Target, a bacterial pyridoxamine 5'-phosphate oxidase N-terminal domain-containing protein: MVNENPMNHDALSQFANQQYLNLESFKRDGTAVQTPLWFAEDNGTLYVYTMAKAWKVKRIRRNPRVRITPCTMRGKVTGQWVEAEAHIVDGTAAQHGQTLLLQKYGWMKQVGNIFSRLMKRERIVMTINLKT

Starting design, a 73-residue minibinder: QEEDIEELKELLKSMSEEDRKQFKAMVKESKELLKLYEKQKGKKGKEIEPEDAIEALEFIAAEFILEFVEALE

Structure prediction before any mutation:
């Protein structure tokens, strides 16, 4: 049985019907770096993908603490920041995230997928779970 | 590689009128993202990473391919 904090349900709802989240990850000195990302939500977990060599991935491997908020493509904040944890996933969880993102973004993600193959750029999936 | 280019051409050719409007809007936003990327030098807190700029370039490149394919019609 999932035992979720009611505050997390309210915080999660602001991501409904949204195209982008702004992900705030932290450098070793505590400096925050904001990056807008596509995301797909399923059963309380948010799935994002990015290039495996992205600096945000290095930061998250060291420190999984993140903050997230809905935003525009250019990162203008449109909701409230919430605390979360981000984790790099592989296998079935990564496949699930890729499927969800493809369902949500359709041809836009297909374009990105094709270019990733053409340019031989590895992408990875991360899960984001709100802190309870 | 050649199969991937053909797949991209077929995808772009198959877009509906509404998909094409969304595509052009995405390209416009991608161009604005690249402008912000070039202007971000030295700023704290907000940082467009090189990999995000590469993704924006991919949508712009796809627009050039679509225009090229349509010119051959």
């Amino acid at each position: 049985m999932v035992n979720e904090n009611p505050m997390n349900h309210d915080a999660l709802s602001q991501f409904a019907n949204q195209q982008y989240l702004n992900l705030e990850s932290f450098k070793r000195d505590g400096t925050a770096v904001q990056t807008p990302l596509w995301f797909a939500e399923d059963n309380g977990t948010l799935y994002v993908y990015t290039m495996a060599k992205a600096w945000k991935v290095k930061r998250i491997r060291r420190n999984p603490r993140v903050r997230i908020t809905p935003c525009t493509m250019r990162g203008k904040v449109t909701g409230q920041w919430v605390e979360a944890e981000a984790h790099i996933v592989d296998g079935t969880a990564a496949q699930h995230g890729q499927t969800l993102l493809l369902q949500k973004y359709g041809w836009m993600k297909q374009v990105g997928n094709i270019f990733s193959r053409l340019m031989k750029r590895e992408r990875i999936v991360m899960t984001i779970n709100l802190k309870t | 590689q050649e199969e991937d280019i053909e797949e991209l051409k077929e995808l772009l050719k198959s877009m509906s009128e509404e998909d094409r409007k969304q595509f052009k809007a995405m390209v416009k936003e991608s161009k604005e993202l690249l402008k912000l990327y070039e202007k971000q030098k030295g700023k704290k807190g907000k940082e467009i990473e090189p990999e995000d700029a590469i993704e924006a370039l991919e949508f712009i490149a796809a627009e050039f391919i679509l225009e090229f394919v349509e010119a051959l019609e």

The site includes a helical stretch of the target from Trp107 to Leu118, a neighbouring strand surface around Trp38 and Met51, and the basic residues Lys56, Arg59, Arg121 and Arg123. The binder's first helix lies along the helical stretch, its second runs from target Trp107 to Met73 and Arg74, and its third, with the preceding loop, faces the strands and the basic residues. All structures here are predictions, and every effect on binding is computed from their interfaces, not measured.

The first mutant changes Glu29 to Gln in the binder's second helix, and predicted affinity is about the same. Both side chains rest against target Met73, a contact that seems not to need the charge. The starting design remains the running best.

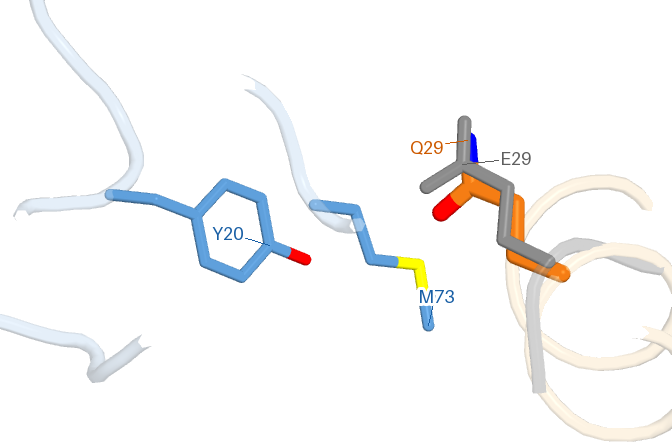
Glu29 to Gln near target Tyr20 and Met73, with the old side chain gray, the new one orange and target residues blue. These views use one predicted model apiece and draw its polar contacts as dashes; the text follows the consensus of the predictions, so the two can differ.

Combining Leu36 to Met with Glu58 to Met also leaves predicted affinity essentially unchanged. Position 36 loses its faint contact with target Arg74. In the third helix, Met58 gives up the salt bridges to target Arg121 and Arg123, keeps Phe115, and reaches Gly112 and Met119. New nonpolar contact may offset the lost charge pairing. Neither mutation is kept.

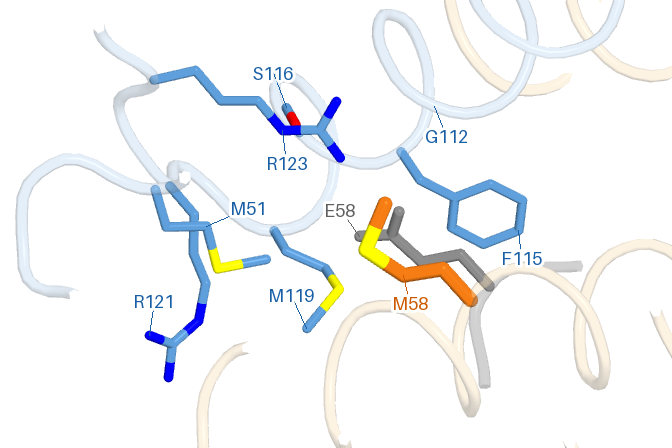
Glu58 to Met, with target Gly112, Phe115, Met119, Arg121 and Arg123.

With Glu47 to Met and Phe59 to Glu, the binder is less likely to bind, by the model, which cannot place it reliably. Glu47, in the loop, had paired with target Lys27, while Phe59 had sat among Trp38, Met108 and Val111. A carboxylate would suit those nonpolar neighbours poorly, but either mutation could be responsible.

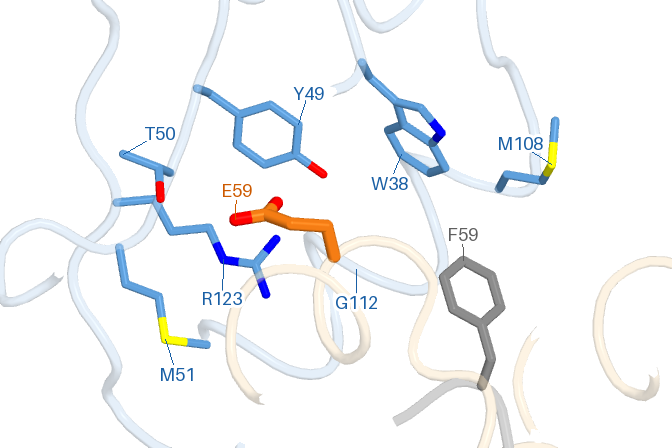
Phe59 to Glu, with the mutant laid onto the earlier pose near target Trp38, Met51 and Met108.

When Phe23 to Met is paired with Glu55 to Met, predicted affinity increases. Met23 lies against target Trp107, as the phenylalanine did. Met55 trades a salt bridge with target Arg123 for light contact with Tyr49, Met51 and Arg123. Trp107 also gains a hydrogen bond from binder Gln22 and a contact with binder Phe59. A better fit around this tryptophan may explain the gain, though the two mutations cannot be separated. This mutant becomes the running best.

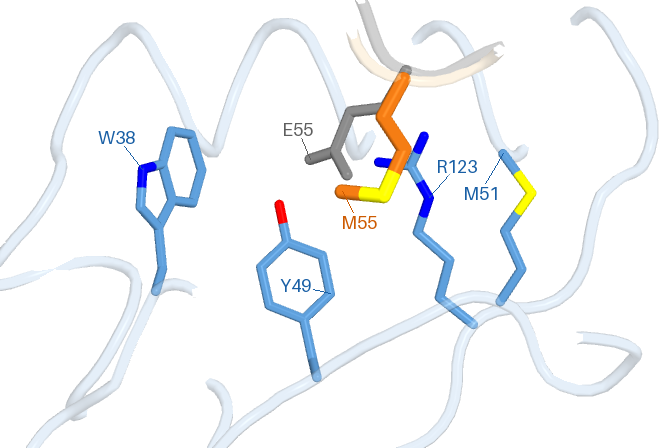
Glu55 to Met, with target Trp38, Tyr49, Met51 and Arg123.

Glu7 to Pro together with Ala62 to Asp is expected to hurt greatly, and no dependable binding pose emerges. Glu7 had touched target Ile114 and paired with Arg117. Proline cannot make that salt bridge and, lacking a backbone NH, may disturb the first helix. Asp62 puts a charge where alanine had grazed the nonpolar target residues Val111 and Phe115. Both are plausible causes.

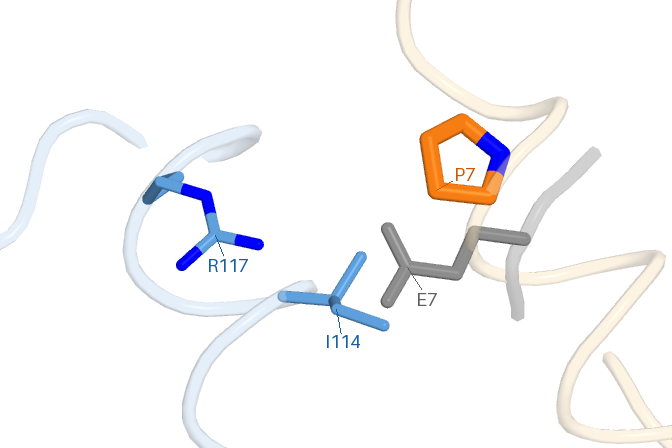
Glu7 to Pro, with target Ile114 and Arg117.

Changing Asp19 to Asn in the second helix makes no appreciable difference to predicted affinity. The two similarly shaped residues both lie against target Trp107, so charge appears unimportant here. Asp19 stays.

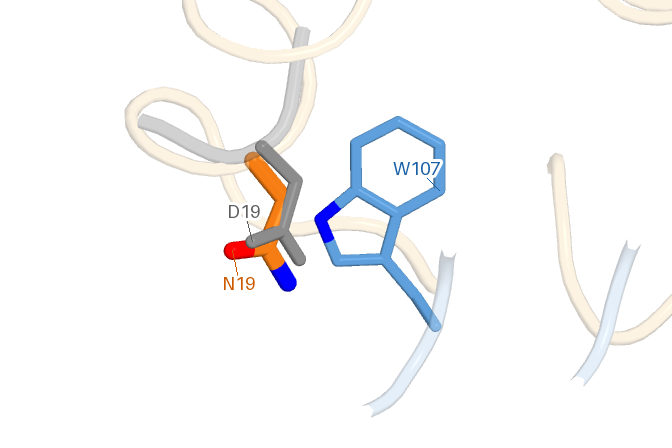
Asp19 to Asn beside target Trp107.

Ile5 to Val, in the first helix, is likewise expected neither to help nor to hurt. The shorter side chain only brushes target Leu118, while far away binder Glu47 regains its salt bridge with Lys27. Close contact at position 5 seems dispensable, and the running best is unchanged.

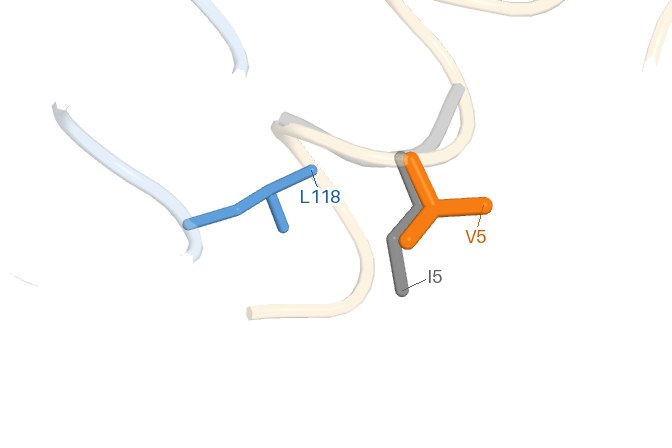
Ile5 to Val beside target Leu118.

For Ile54 to Pro, predicted affinity is much lower. Ile54 had leaned on target Met51 and Arg121, whereas the proline makes only glancing contact with Pro36. Binder Glu49 also loses target Thr35 and Lys56, and Phe59 loses Trp107. These scattered losses suggest that proline distorts the third helix or shifts how it docks.

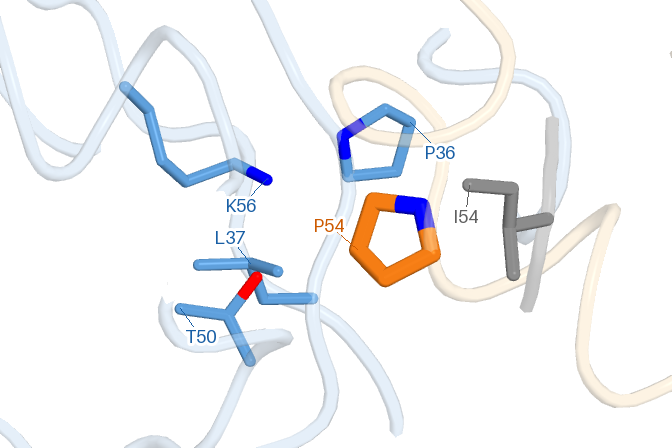
Ile54 to Pro, with the old binder laid onto the new pose near target Pro36, Leu37, Thr50 and Lys56.

Shortening Glu32 to Asp in the second helix leaves predicted affinity about where it was. Asp32 no longer keeps contact with target Arg74, and binder Glu29 loses its salt bridge to the same arginine. Arg74 therefore seems to contribute little. The mutation is not carried forward.

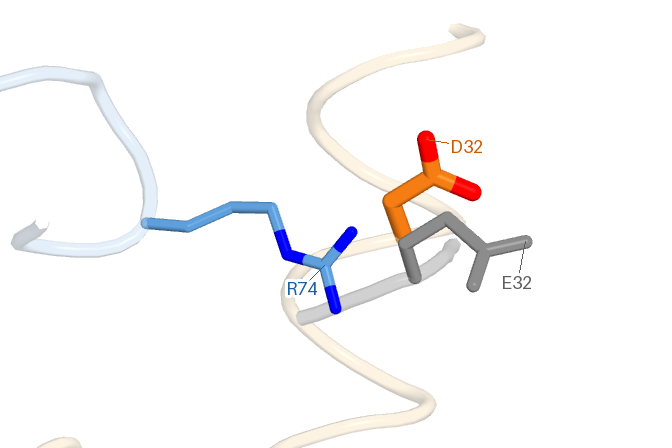
Glu32 to Asp near target Arg74.

The next mutant carries Glu7 to Arg and Glu51 to Asp, and predicted affinity decreases. Arg7 replaces the salt bridge to target Arg117 with a close approach of two positive charges, and loses Ile114. In the third helix, Asp51 keeps target Met51 and Ala54, and exchanges a hydrogen bond to the Trp55 backbone for one to Thr50 and a salt bridge with Lys56. Repulsion at position 7 is the likelier cause, although it is not tested alone.

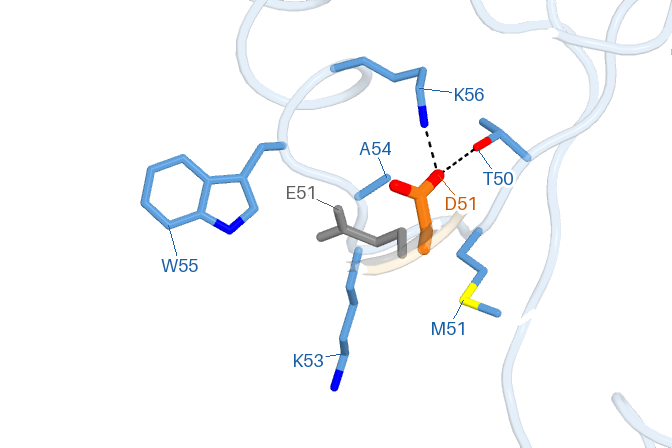
Glu51 to Asp, with target Thr50, Met51, Ala54, Trp55 and Lys56.

Leu11 to Ile with Ile65 to Ala gives a lower predicted affinity. Leu11, in the first helix, had touched target Gln110 and Val111, but isoleucine, which branches nearer the backbone, reaches only Gln110. Binder Leu8 picks up Val111, while Phe59 loses Trp107. Position 65 has no lasting contact with the target in either form, so any effect there is probably indirect, perhaps through the binder's own packing.

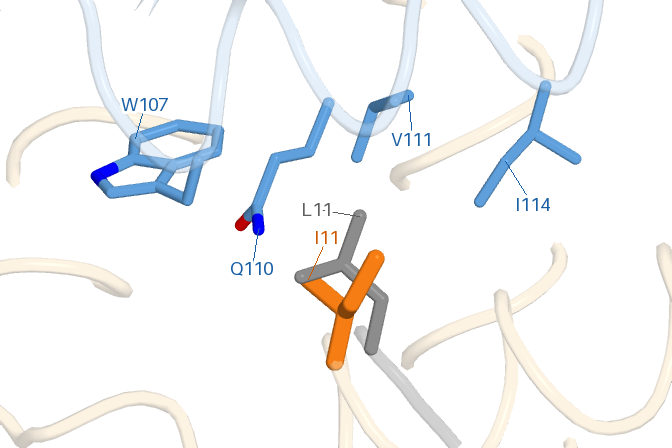
Leu11 to Ile, with target Trp107, Gln110, Val111 and Ile114.

Predicted affinity decreases sharply when Glu7 to Asp is joined by Glu49 to Lys. Asp7 preserves both the contact with target Ile114 and the salt bridge to Arg117. In the loop, Glu49 had rested on target Thr35 and paired with Lys56 and Arg59, and lysine holds none of these. The contacts thus point to the charge reversal beside a basic patch, though the mutations come together.

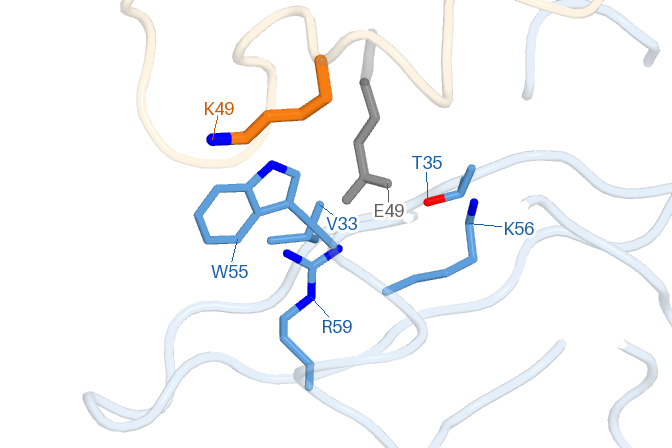
Glu49 to Lys, with target Thr35, Lys56 and Arg59.

With Asp52 to Met, in the third helix, predicted affinity is higher. The aspartate had formed a salt bridge with target Lys56, whereas methionine settles among Tyr20, Pro36, Leu37 and Met73. Covering this nonpolar patch with a long, flexible side chain appears to be worth more than the lost charge pair. Elsewhere, binder Leu33 meets target Met73 and Glu47 engages Lys27 and Val33, while Glu32 and Glu51 give up some packing. The running best now has methionine at positions 23, 52 and 55.

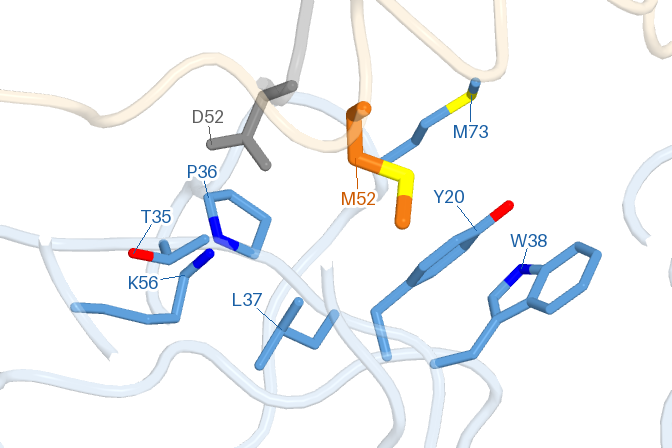
Asp52 to Met, with target Tyr20, Pro36, Leu37, Lys56 and Met73.

Glu29 to Tyr makes the binder far less likely to bind, by the model. In the running best, Glu29 lies against target Met73 and pairs with Arg74, but tyrosine merely skims Met73. Binder Glu49 and Glu51 also lose hydrogen bonds to the target backbone, and Met52 loses Leu37. Since glutamine was tolerated here earlier, and the salt bridge has been lost before without cost, the bulky ring is a likelier problem than the missing charge.

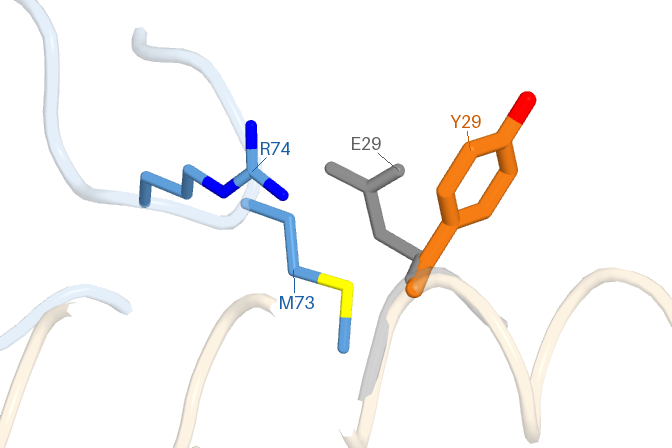
Glu29 to Tyr, with target Met73 and Arg74.

Met23 to Lys is expected to hurt. Lysine still lies against target Trp107, so the local contact alone does not explain the result. Its charge may suit this spot less well than the nonpolar phenylalanine or methionine. There are distant changes too: binder Glu49 and Glu51 lose their hydrogen bonds to the backbone of target Trp55 and Met51, and Glu51 loses a salt bridge with Arg123.

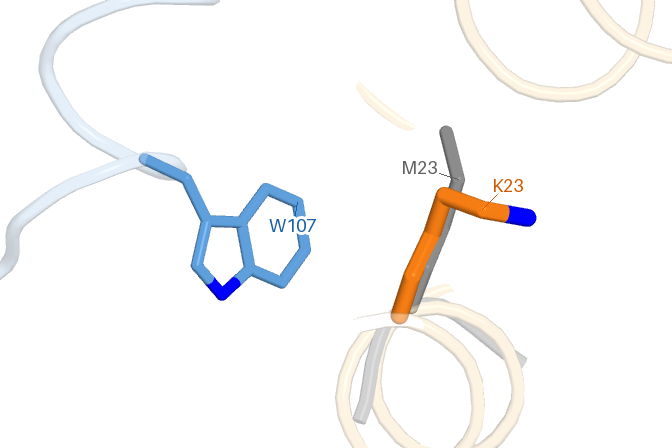
Met23 to Lys beside target Trp107.

On changing Leu11 to Gln, predicted affinity decreases. Glutamine keeps target Gln110 but loses Val111, and binder Phe59 loses Val111 as well. Both replacements tried at position 11 give up this valine, which suggests that leucine's shape matters along with its nonpolar character.

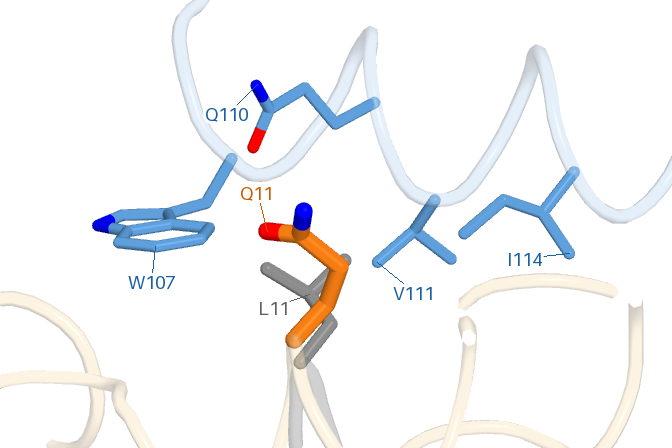
Leu11 to Gln, with target Trp107, Gln110, Val111 and Ile114.

For Glu58 to Asp, predicted affinity increases. The shorter acid keeps the contact with target Phe115 and the salt bridge to Arg121, but no longer reaches Arg123. Binder Glu51 also loses Arg123, and Met52 loses Leu37. These changes do not account for the gain, although a less flexible side chain may be easier to hold in place against Arg121. The mutation joins the running best.

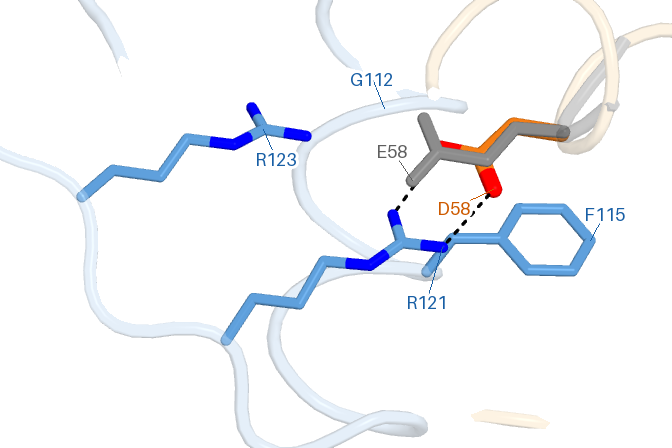
Glu58 to Asp, with target Gly112, Phe115, Arg121 and Arg123.

The best design overall carries Phe23 to Met, Asp52 to Met, Glu55 to Met and Glu58 to Asp. Its predicted affinity is much higher than that of the starting design, and its interface is modelled with confidence.

Final design: QEEDIEELKELLKSMSEEDRKQMKAMVKESKELLKLYEKQKGKKGKEIEPEMAIMALDFIAAEFILEFVEALE

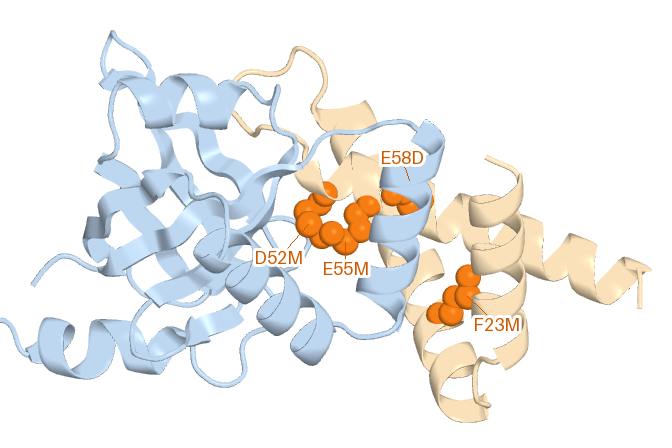
The final complex, with the target pale blue, the binder pale orange and the side chains that differ from the start as orange spheres.

Against this target, the predictions favor a nonpolar centre bordered by well-placed acids. In the centre, they favor leucine at binder position 11 against target Val111, methionine at 52 on the patch formed by Tyr20, Pro36 and Met73, and methionines at 23 and 55, introduced together, beside Trp107 and Trp38. Ile54 against target Met51 and Phe59 among Trp38, Met108 and Val111 complete this surface.

At the border, the favored residues are an acid at binder position 49 for target Lys56 and Arg59, an acid at 7 for Arg117, and aspartate at 58 for Arg121. The evidence for 7, 49 and 59 comes only from double mutants. Not every salt bridge needs keeping: the final design does without those to target Arg123, and Arg74 seems to add little. Binder positions 5, 19 and 32 tolerate conservative changes.

The predictions disfavor proline in the contacting helices, positive charges facing the target's basic residues, charged or polar groups in the nonpolar centre, and a bulky tyrosine at binder position 29.